# Designing a minibinder against a Bacillus hemerythrin domain-containing protein

The target, a hemerythrin domain-containing protein from Bacillus: MLSCHHNGQFIEGLPLSPGLQLLKNEHVALNEQKKDIYDQARGLISSLSKGIYKIEEIIDLRDNVLSFFKELHAHSEKEEEYLFNMMAVHMDRHSGPLVVMELEHEEAKRLINQFLGNTEHSTDGKETSAAIENCRLIIEAYHVLSSHFMKEEQVLFPMAENVLSDDQKEDLWKHVANAS

The starting binder, 64 residues long: MTRREKAYQEFPAITKAMRLYLGSDDPDDEDEARRILKEEGGMTEKQIRDMIRILRKMRKRLNQ

Backbone model:
Amino acid sequence: MLSCHHNGQFIEGLPLSPGLQLLKNEHVALNEQKKDIYDQARGLISSLSKGIYKIEEIIDLRDNVLSFFKELHAHSEKEEEYLFNMMAVHMDRHSGPLVVMELEHEEAKRLINQFLGNTEHSTDGKETSAAIENCRLIIEAYHVLSSHFMKEEQVLFPMAENVLSDDQKEDLWKHVANAS
Amino acid sequence: MTRREKAYQEFPAITKAMRLYLGSDDPDDEDEARRILKEEGGMTEKQIRDMIRILRKMRKRLNQ
């Protein structure tokens, strides 16, 4: 039970069943990790713009992006495999909410994979402009994911709470808790 | 209009209608939510009926 209706902002205060709450809680660590790599990428762009190229900082960023991507991938696969498929029973999969969610997963993964691919052989040729462009991919992924997580918390998870059956909520919890 | 373009038109309208409807006890706000979903979201009548059904459930839970 949530307390009361004070204004038009109480949507975010709706209680979530355990599976949805677990998915929402995973955003905390993901938000922290993506802020860290965003800050690293911005610092690198600043250094590179001054003509300072430090291969070890690019390697460190890449390692952190790899770690983040593994966590992001595990999180988004639970949403796509379980949550979105369960919601598609009750609403058109081609409806705006589910389409937007899947497109944003694809876009974020595309940007990160491009960064990882472009930096796989970073010891070859030290093009400052190319390094700046690679860091911009991480900046863009940060913005895509920040907007995406807000949409999930403000719209998608509350909507899911009200369309999923009790059996689906229990099944979601079992799958999300086991995959964690 | 592509599926992508339709989806990005629909989502902001759904967000706006949701905030309006759940933030109000005024029965006239359902009509305004329907207008937003249709005119701003470009949603079909079936999509609007389904969305309003969900919003009604959500408001009912908030009143419990």
């Amino acid at each position: 039970m949530l307390s009361c209706h004070h204004n038009g902002q109480f949507i975010e205060g709706l209680p979530l069943s355990p599976g949805l709450q677990l998915l929402k809680n995973e955003h905390v660590a993901l938000n922290e990790q993506k802020k860290d790599i965003y800050d690293q990428a911005r610092g690198l762009i600043s250094s590179l713009s001054k003509g300072i190229y430090k291969i070890e900082e690019i390697i460190d960023l890449r390692d952190n992006v790899l770690s983040f991507f593994k966590e992001l991938h595990a999180h988004s696969e639970k949403e796509e495999e379980y949550l979105f498929n369960m919601m598609a029973v009750h609403m058109d999969r081609h409806s705006g909410p589910l389409v937007v969610m899947e497109l944003e997963h694809e876009e974020a993964k595309r940007l990160i994979n491009q960064f990882l691919g472009n930096t796989e052989h970073s010891t070859d040729g030290k093009e400052t402009s190319a390094a700046i462009e690679n860091c911009r991919l991480i900046i863009e992924a940060y913005h895509v994911l920040s907007s995406h997580f807000m949409k999930e918390e403000q719209v998608l998870f509350p909507m899911a709470e009200n369309v999923l059956s009790d059996d689906q909520k229990e099944d979601l919890w079992k799958h999300v808790a086991n995959a964690s | 209009m592509t599926r992508r373009e339709k989806a990005y038109q629909e989502f902001p309208a759904i967000t706006k209608a949701m905030r309006l409807y759940l933030g109000s006890d005024d029965p006239d706000d359902e009509d305004e939510a329907r207008r937003i979903l249709k005119e701003e979201g470009g949603m079909t009548e079936k999509q609007i009926r389904d969305m309003i059904r969900i919003l009604r459930k959500m408001r009912k839970r908030l009143n419990q």

## The site

Binder helix 1 lies along the target's Gly96, Pro97, Val99 and Val100 and reaches its Ile11 and Val155. Helix 3 covers the target's Pro158, Met159, Asn162 and Val163. The site is largely hydrophobic, with polar edges.

Each variant is compared with the parent, the best design so far, and all swaps are in the binder. Every structure and outcome here comes from computation, with no experimental test.

## p.Met18Pro and p.Leu62Met

Met18 in helix 1 rests against target Ile11 and Val155, and Leu62 in helix 3 against target Leu14. The variant is predicted to bind far more weakly. No reliable complex emerges. Proline lacks a backbone amide hydrogen and probably disrupts helix 1, though the swaps are not separated.

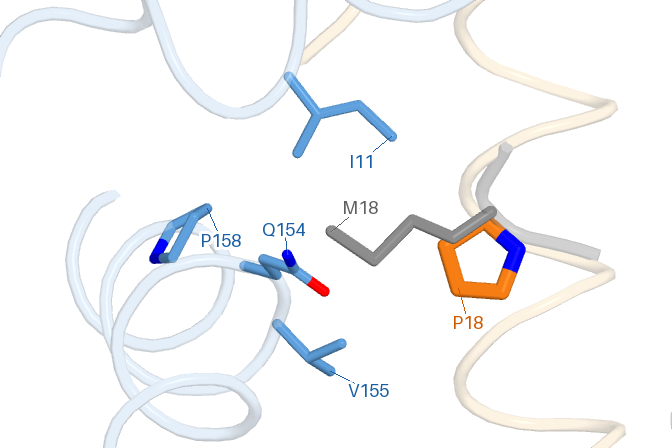
p.Met18Pro laid onto the parent's pose near target Ile11 and Val155, with the old side chain gray, the new orange and target residues blue. In every panel, a dashed line is a polar contact in that particular model; a bond that most other predictions lack is treated as absent in the text.

## p.Arg19Asn and p.Gln47Asn

Arg19 in helix 1 hydrogen-bonds to target Gln154, while Gln47 in helix 3 grazes target Ser95. Predicted binding is tighter, and this variant becomes the parent. Asn19 only brushes target Gly8 and Phe10, and Asn47 target Asp92 and Ser95. Binder Arg3 gains contact with target Val99. The bond to Gln154 appears dispensable, but these light contacts do not explain the gain.

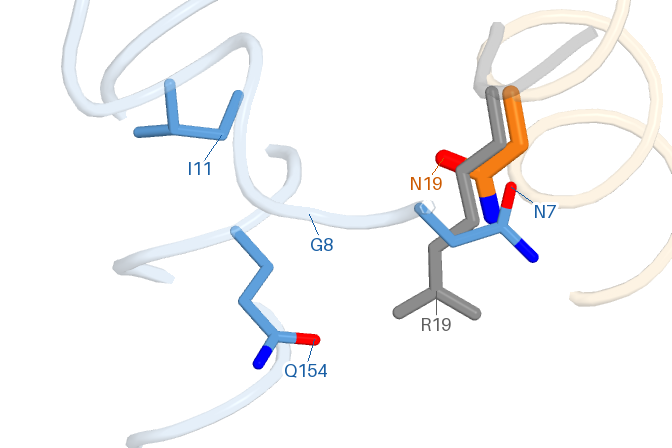
p.Arg19Asn near target Gly8 and Gln154.

## p.Ala7Asn and p.Gly23Met

In helix 1, Ala7 nestles against target Gly96 and Val99, and Gly23 skims target Phe10. Together, the swaps weaken predicted binding. Asn7 meets target Val100 instead, Met23 grazes target His5 and His6, and binder Arg3 loses target His94 and Val99. A larger, polar residue at position 7 may keep the helix from sitting close.

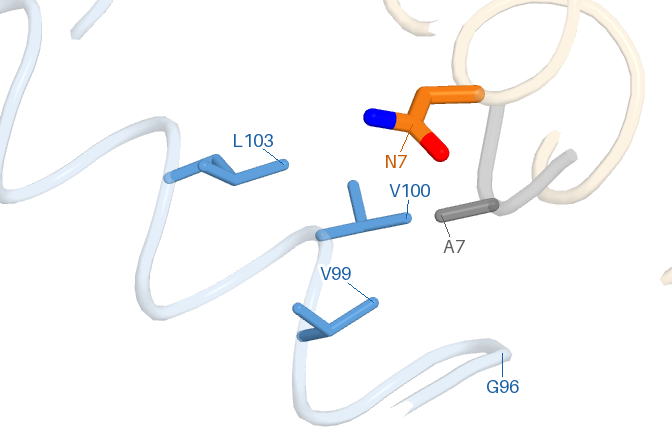
p.Ala7Asn near target Gly96, Val99 and Val100.

## p.Tyr8His and p.Arg61Ile

Tyr8 in helix 1 covers target Val100 and hydrogen-bonds to target Glu104. Arg61 in helix 3 forms a salt bridge with target Glu161 and a hydrogen bond with target Asn162. Much weaker binding is predicted. His8 hardly reaches Glu104 and leaves Val100, while Ile61 lies against Asn162 without either polar bond. Either loss could be responsible.

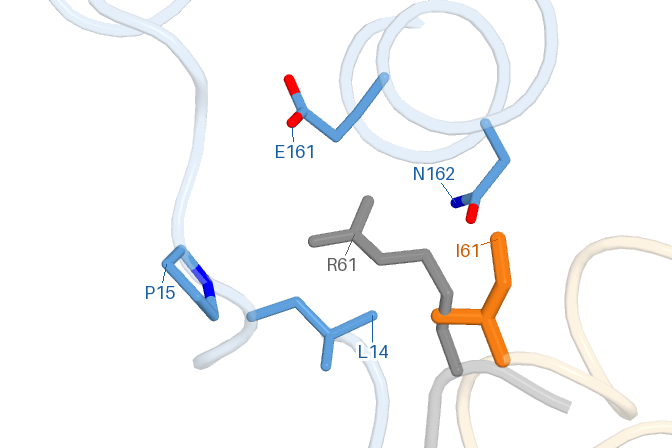
p.Arg61Ile near target Glu161 and Asn162.

## p.Arg53Leu and p.Arg61His

In helix 3, Arg53 hydrogen-bonds to the backbone of target His90, and Arg61 engages target Glu161 and Asn162. Predicted binding is about unchanged, so the parent stays. Leu53 makes no lasting contact, while His61 keeps a hydrogen bond to Asn162. The salt bridge seems expendable, perhaps because removing arginine also relieves repulsion from target Lys169.

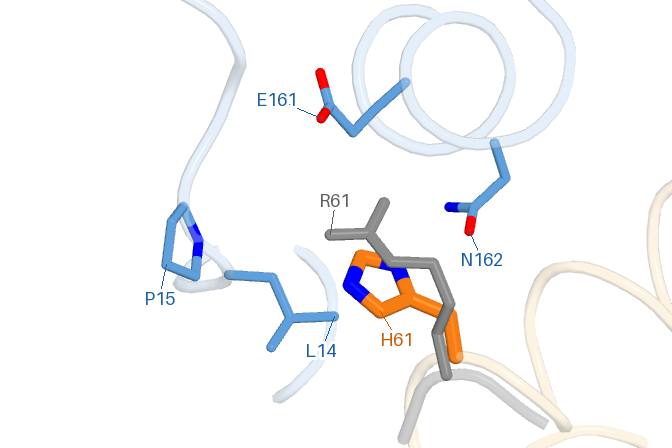
p.Arg61His near target Glu161 and Asn162.

## p.Asn47Asp and p.Met51Leu

Asn47 lies lightly against target Asp92 and Ser95, and Met51, a turn further along helix 3, leans on target Met159. This variant is expected to bind more weakly. Leu51 still meets Met159, whereas Asp47 grazes only Ser95. Repulsion between the new carboxylate and Asp92 is plausible, although leucine may contribute.

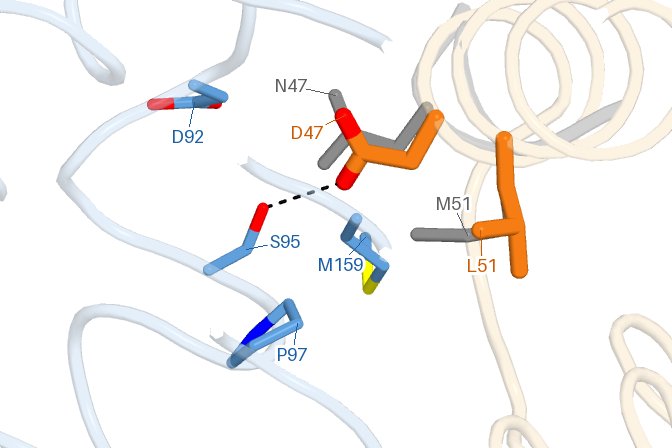
p.Asn47Asp and p.Met51Leu near target Asp92, Ser95 and Met159.

## p.Gly23Ala and p.Lys57Leu

Gly23 in helix 1 skims target Phe10, and Lys57 in helix 3 just reaches target Asn162. The pair is predicted to bind more tightly and becomes the parent. Ala23 brushes target Ser3 through His6, Leu57 settles against Asn162, and binder Leu62 gains target His5, Gln9 and Ile11. Alanine may steady the helix while leucine adds buried surface, but neither is tried alone.

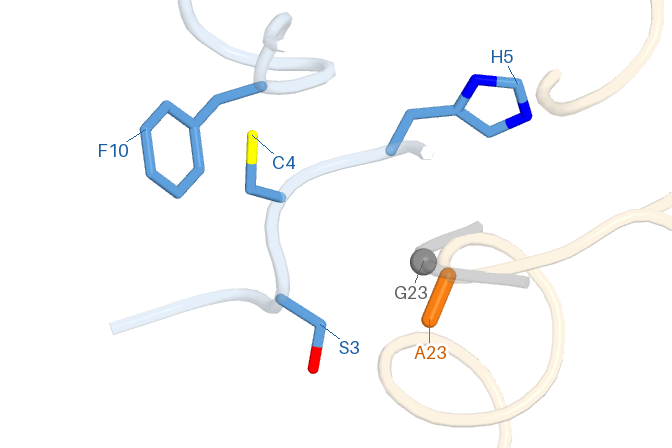
p.Gly23Ala near target Ser3, Cys4, His5 and Phe10.

## p.Arg3Tyr and p.Leu37Met

Arg3, at the start of helix 1, lies against target His94 and Val99 and hydrogen-bonds to the histidine. Leu37 in helix 2 has no persistent target contact. Predicted binding falls sharply. Tyr3 keeps both neighbours without the bond, and binder Ala7 leaves target Gly96 and Val99. Met37 stays off the interface, so any effect it has probably passes through the binder's fold.

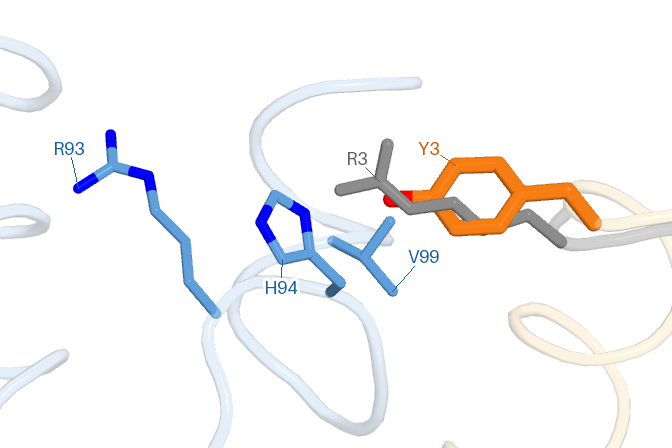
p.Arg3Tyr near target His94 and Val99.

## p.Met51Ile and p.Arg59Lys

In helix 3, Met51 rests on target Met159 and Arg59 grazes target His5. The modelled affinity stays about level. Ile51 touches target Met91, Pro97 and Met159 only lightly, and Lys59 brushes target His6. Both swaps preserve chemical character, which may be enough here.

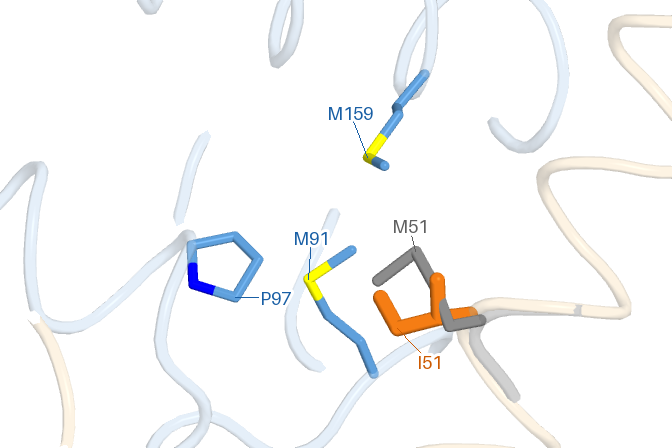
p.Met51Ile near target Met91, Pro97 and Met159.

## p.Leu20Asp and p.Met51Ile

Leu20 in helix 1 makes no lasting target contact, while Met51 meets target Met159. The prediction is for far weaker binding. The complex has no dependable arrangement. Since Ile51 is tolerated in the previous variant, Asp20 is the likelier cause, perhaps by putting charge into the binder's hydrophobic core.

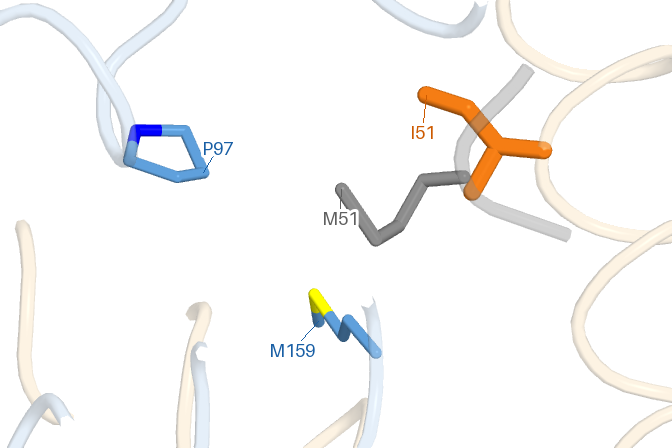
p.Met51Ile laid onto the parent's pose near target Pro97 and Met159.

## p.Arg3Tyr and p.Met51Ile

Arg3 contacts target His94 and Val99, and Met51 contacts target Met159. This combination is predicted to bind about as well as the parent. Tyr3 keeps both neighbours and this time hydrogen-bonds to His94, while Ile51 again makes light contacts. Tyrosine can therefore serve here, which casts suspicion on p.Leu37Met in the earlier pairing.

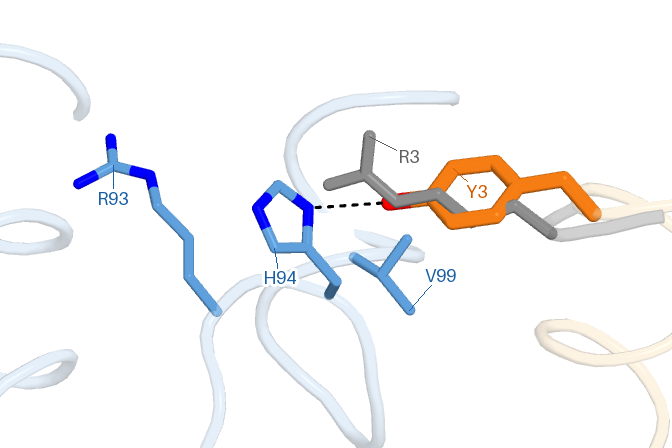
p.Arg3Tyr near target Arg93, His94 and Val99.

## p.Asp50Tyr and p.Asn63Gln

Asp50 in helix 3 skirts target His90, Met91 and Asp92, and Asn63, near the binder's end, hydrogen-bonds to target His5. Binding is predicted to weaken greatly. Tyr50 grazes only His90, and Gln63 loses the bond. Binder Met58 and Leu62 both release target Ile11, suggesting that either swap may unseat the end of helix 3.

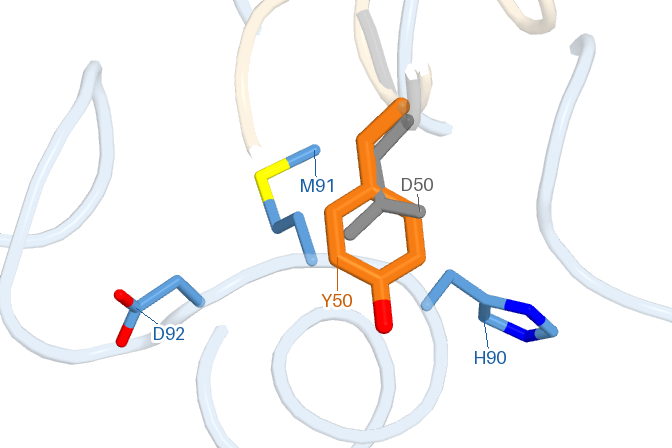
p.Asp50Tyr near target His90, Met91 and Asp92.

## p.Asn19Leu and p.Leu57Arg

In the current parent, Asn19 lies against target Leu2, and Leu57 against target Asn162. The variant is predicted to bind more weakly. Leu19 retains Leu2, but Arg57 only skims target Asn162 and Val163. Position 57 may prefer a nonpolar side chain to a long, charged one, though Leu19 could share the cost.

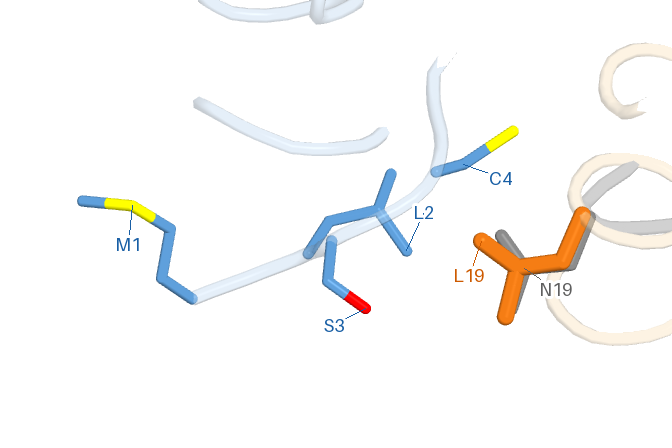
p.Asn19Leu near target Met1, Leu2, Ser3 and Cys4.

## p.Glu10Asn and p.Asn19Leu

Glu10 in helix 1 touches target Gly96 and hydrogen-bonds to its backbone, while Asn19 meets target Leu2. Here the predicted affinity drops steeply. Asn10 still touches Gly96 without the bond, and Leu19 shifts to target Cys4. Binder Arg3 also loses target His94. Asparagine may be too short to anchor this stretch, but Leu19 again confounds the comparison.

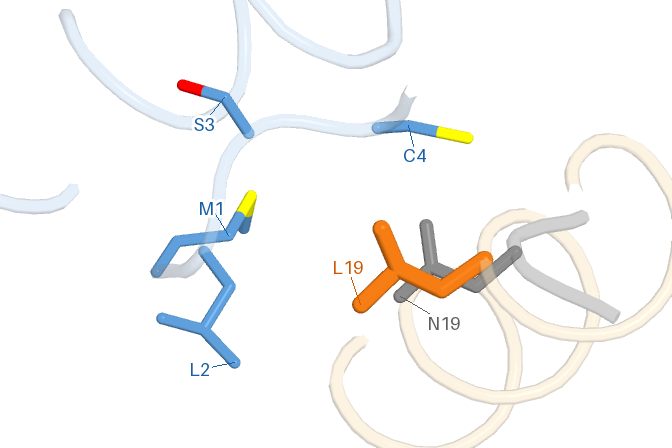
p.Asn19Leu beside target Leu2 and Cys4.

## p.Ala7Ser and p.Ile14Val

Ala7 fits against target Gly96 and Val99, and Ile14, further along helix 1, against target Pro97. These small swaps are predicted to make binding much weaker. Ser7 makes only glancing contacts, while Val14 still reaches Pro97. As with asparagine, polarity at position 7 may suit this nonpolar patch poorly, and valine may also cover less of Pro97.

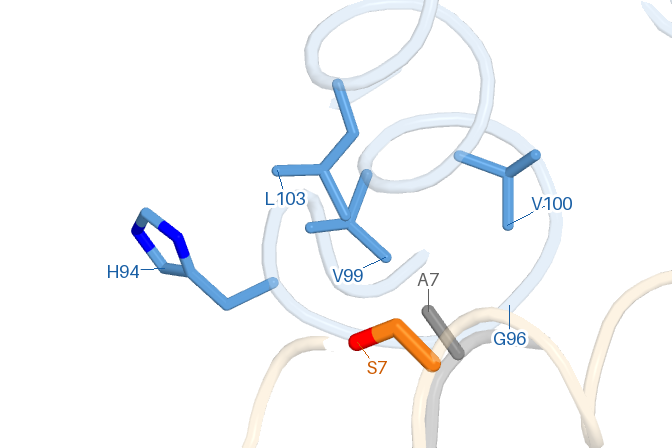
p.Ala7Ser near target Gly96, Val99 and Val100.

## p.Tyr8Lys and p.Ala23Gly

Tyr8 covers target Val100, and Ala23 brushes target Ser3 through His6. Far weaker binding is expected. Neither new residue holds a target contact, and the binder shifts position. Lysine, like histidine before it, fails to cover Val100, suggesting that tyrosine's broad ring matters. Glycine may also loosen the helix end.

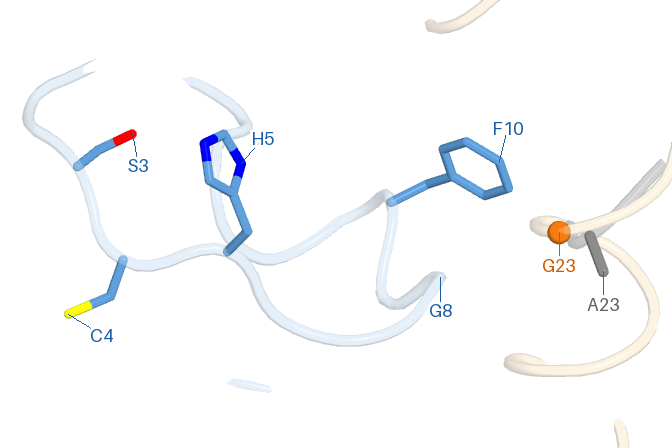
p.Ala23Gly near target Ser3, Cys4 and His5.

## p.Arg34Ile and p.Met51Ile

Arg34 in helix 2 has no steady partner on the target, while Met51 leans on target Met159. Predicted binding hardly moves. Ile34 remains off the interface, and Ile51 grazes target Met91 and Met159. Position 51 again appears to accept isoleucine without benefit.

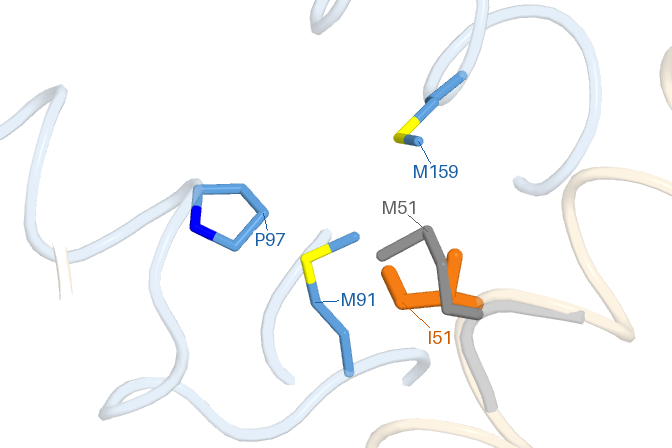
p.Met51Ile near target Met91 and Met159.

## p.Asn19Trp and p.Asp25His

Asn19 rests against target Leu2, and Asp25, in the loop after helix 1, hydrogen-bonds to target His6. The swaps lower the predicted affinity. Trp19 merely grazes target Gly8, and His25 loses the bond. The bulky ring seems to find no pocket, though the lost bond could equally explain the result.

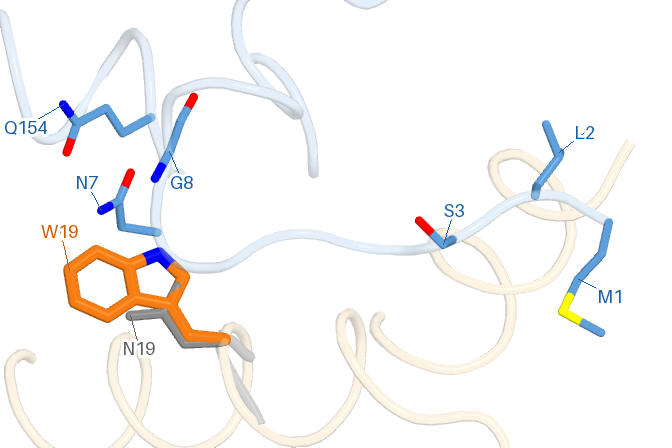
p.Asn19Trp near target Leu2 and Gly8.

## The final design

The best design carries p.Arg19Asn, p.Gly23Ala, p.Gln47Asn and p.Lys57Leu. It is predicted to bind far more tightly than the starting binder, with a confidently modelled interface.

Its sequence: MTRREKAYQEFPAITKAMNLYLASDDPDDEDEARRILKEEGGMTEKNIRDMIRILRLMRKRLNQ

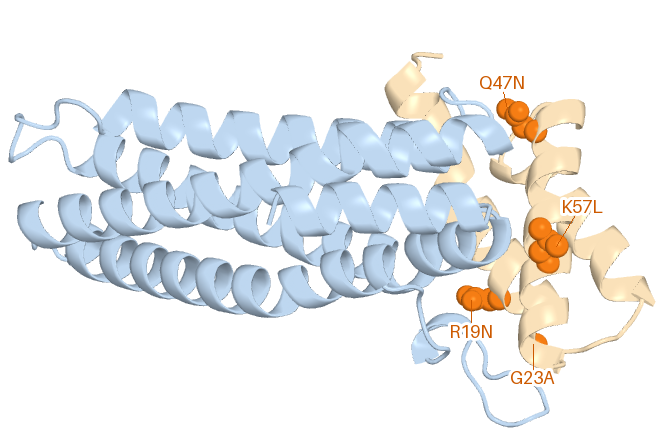
The final complex, with the target pale blue, the binder pale orange and side chains that differ from the start as orange spheres.

## What this target wants

Because swaps come in pairs, preferences at individual positions remain inferences. In binder helix 1, the predictions favor a small, nonpolar Ala7 against target Gly96 and Val99, a broad Tyr8 ring over target Val100, and Glu10 reaching the Gly96 backbone. Hydrophobic Ile14 and Met18 cover target Pro97 and Val155. Phe11, never varied, lies among target Pro97, Val100, Met101, Lys151 and Val155.

Helix 3 supplies nonpolar side chains at 51, 54, 57, 58 and 62, spanning target Met159 to Val163 and reaching target Ile11 and Leu14. At the edges, the predictions favor Asn19, Ala23 and a neutral Asn47, with Asp25 and Asn63 hydrogen-bonding to target His6 and His5. Position 3 can accept tyrosine, 51 isoleucine and, in an earlier parent, 61 histidine.

The predictions argue against proline within helix 1, polar residues at 7, large hydrophobic ones at 19, and negative charge beside target Asp92. They also favor keeping binder Leu20 and Leu37, which make no steady target contact but probably support the fold.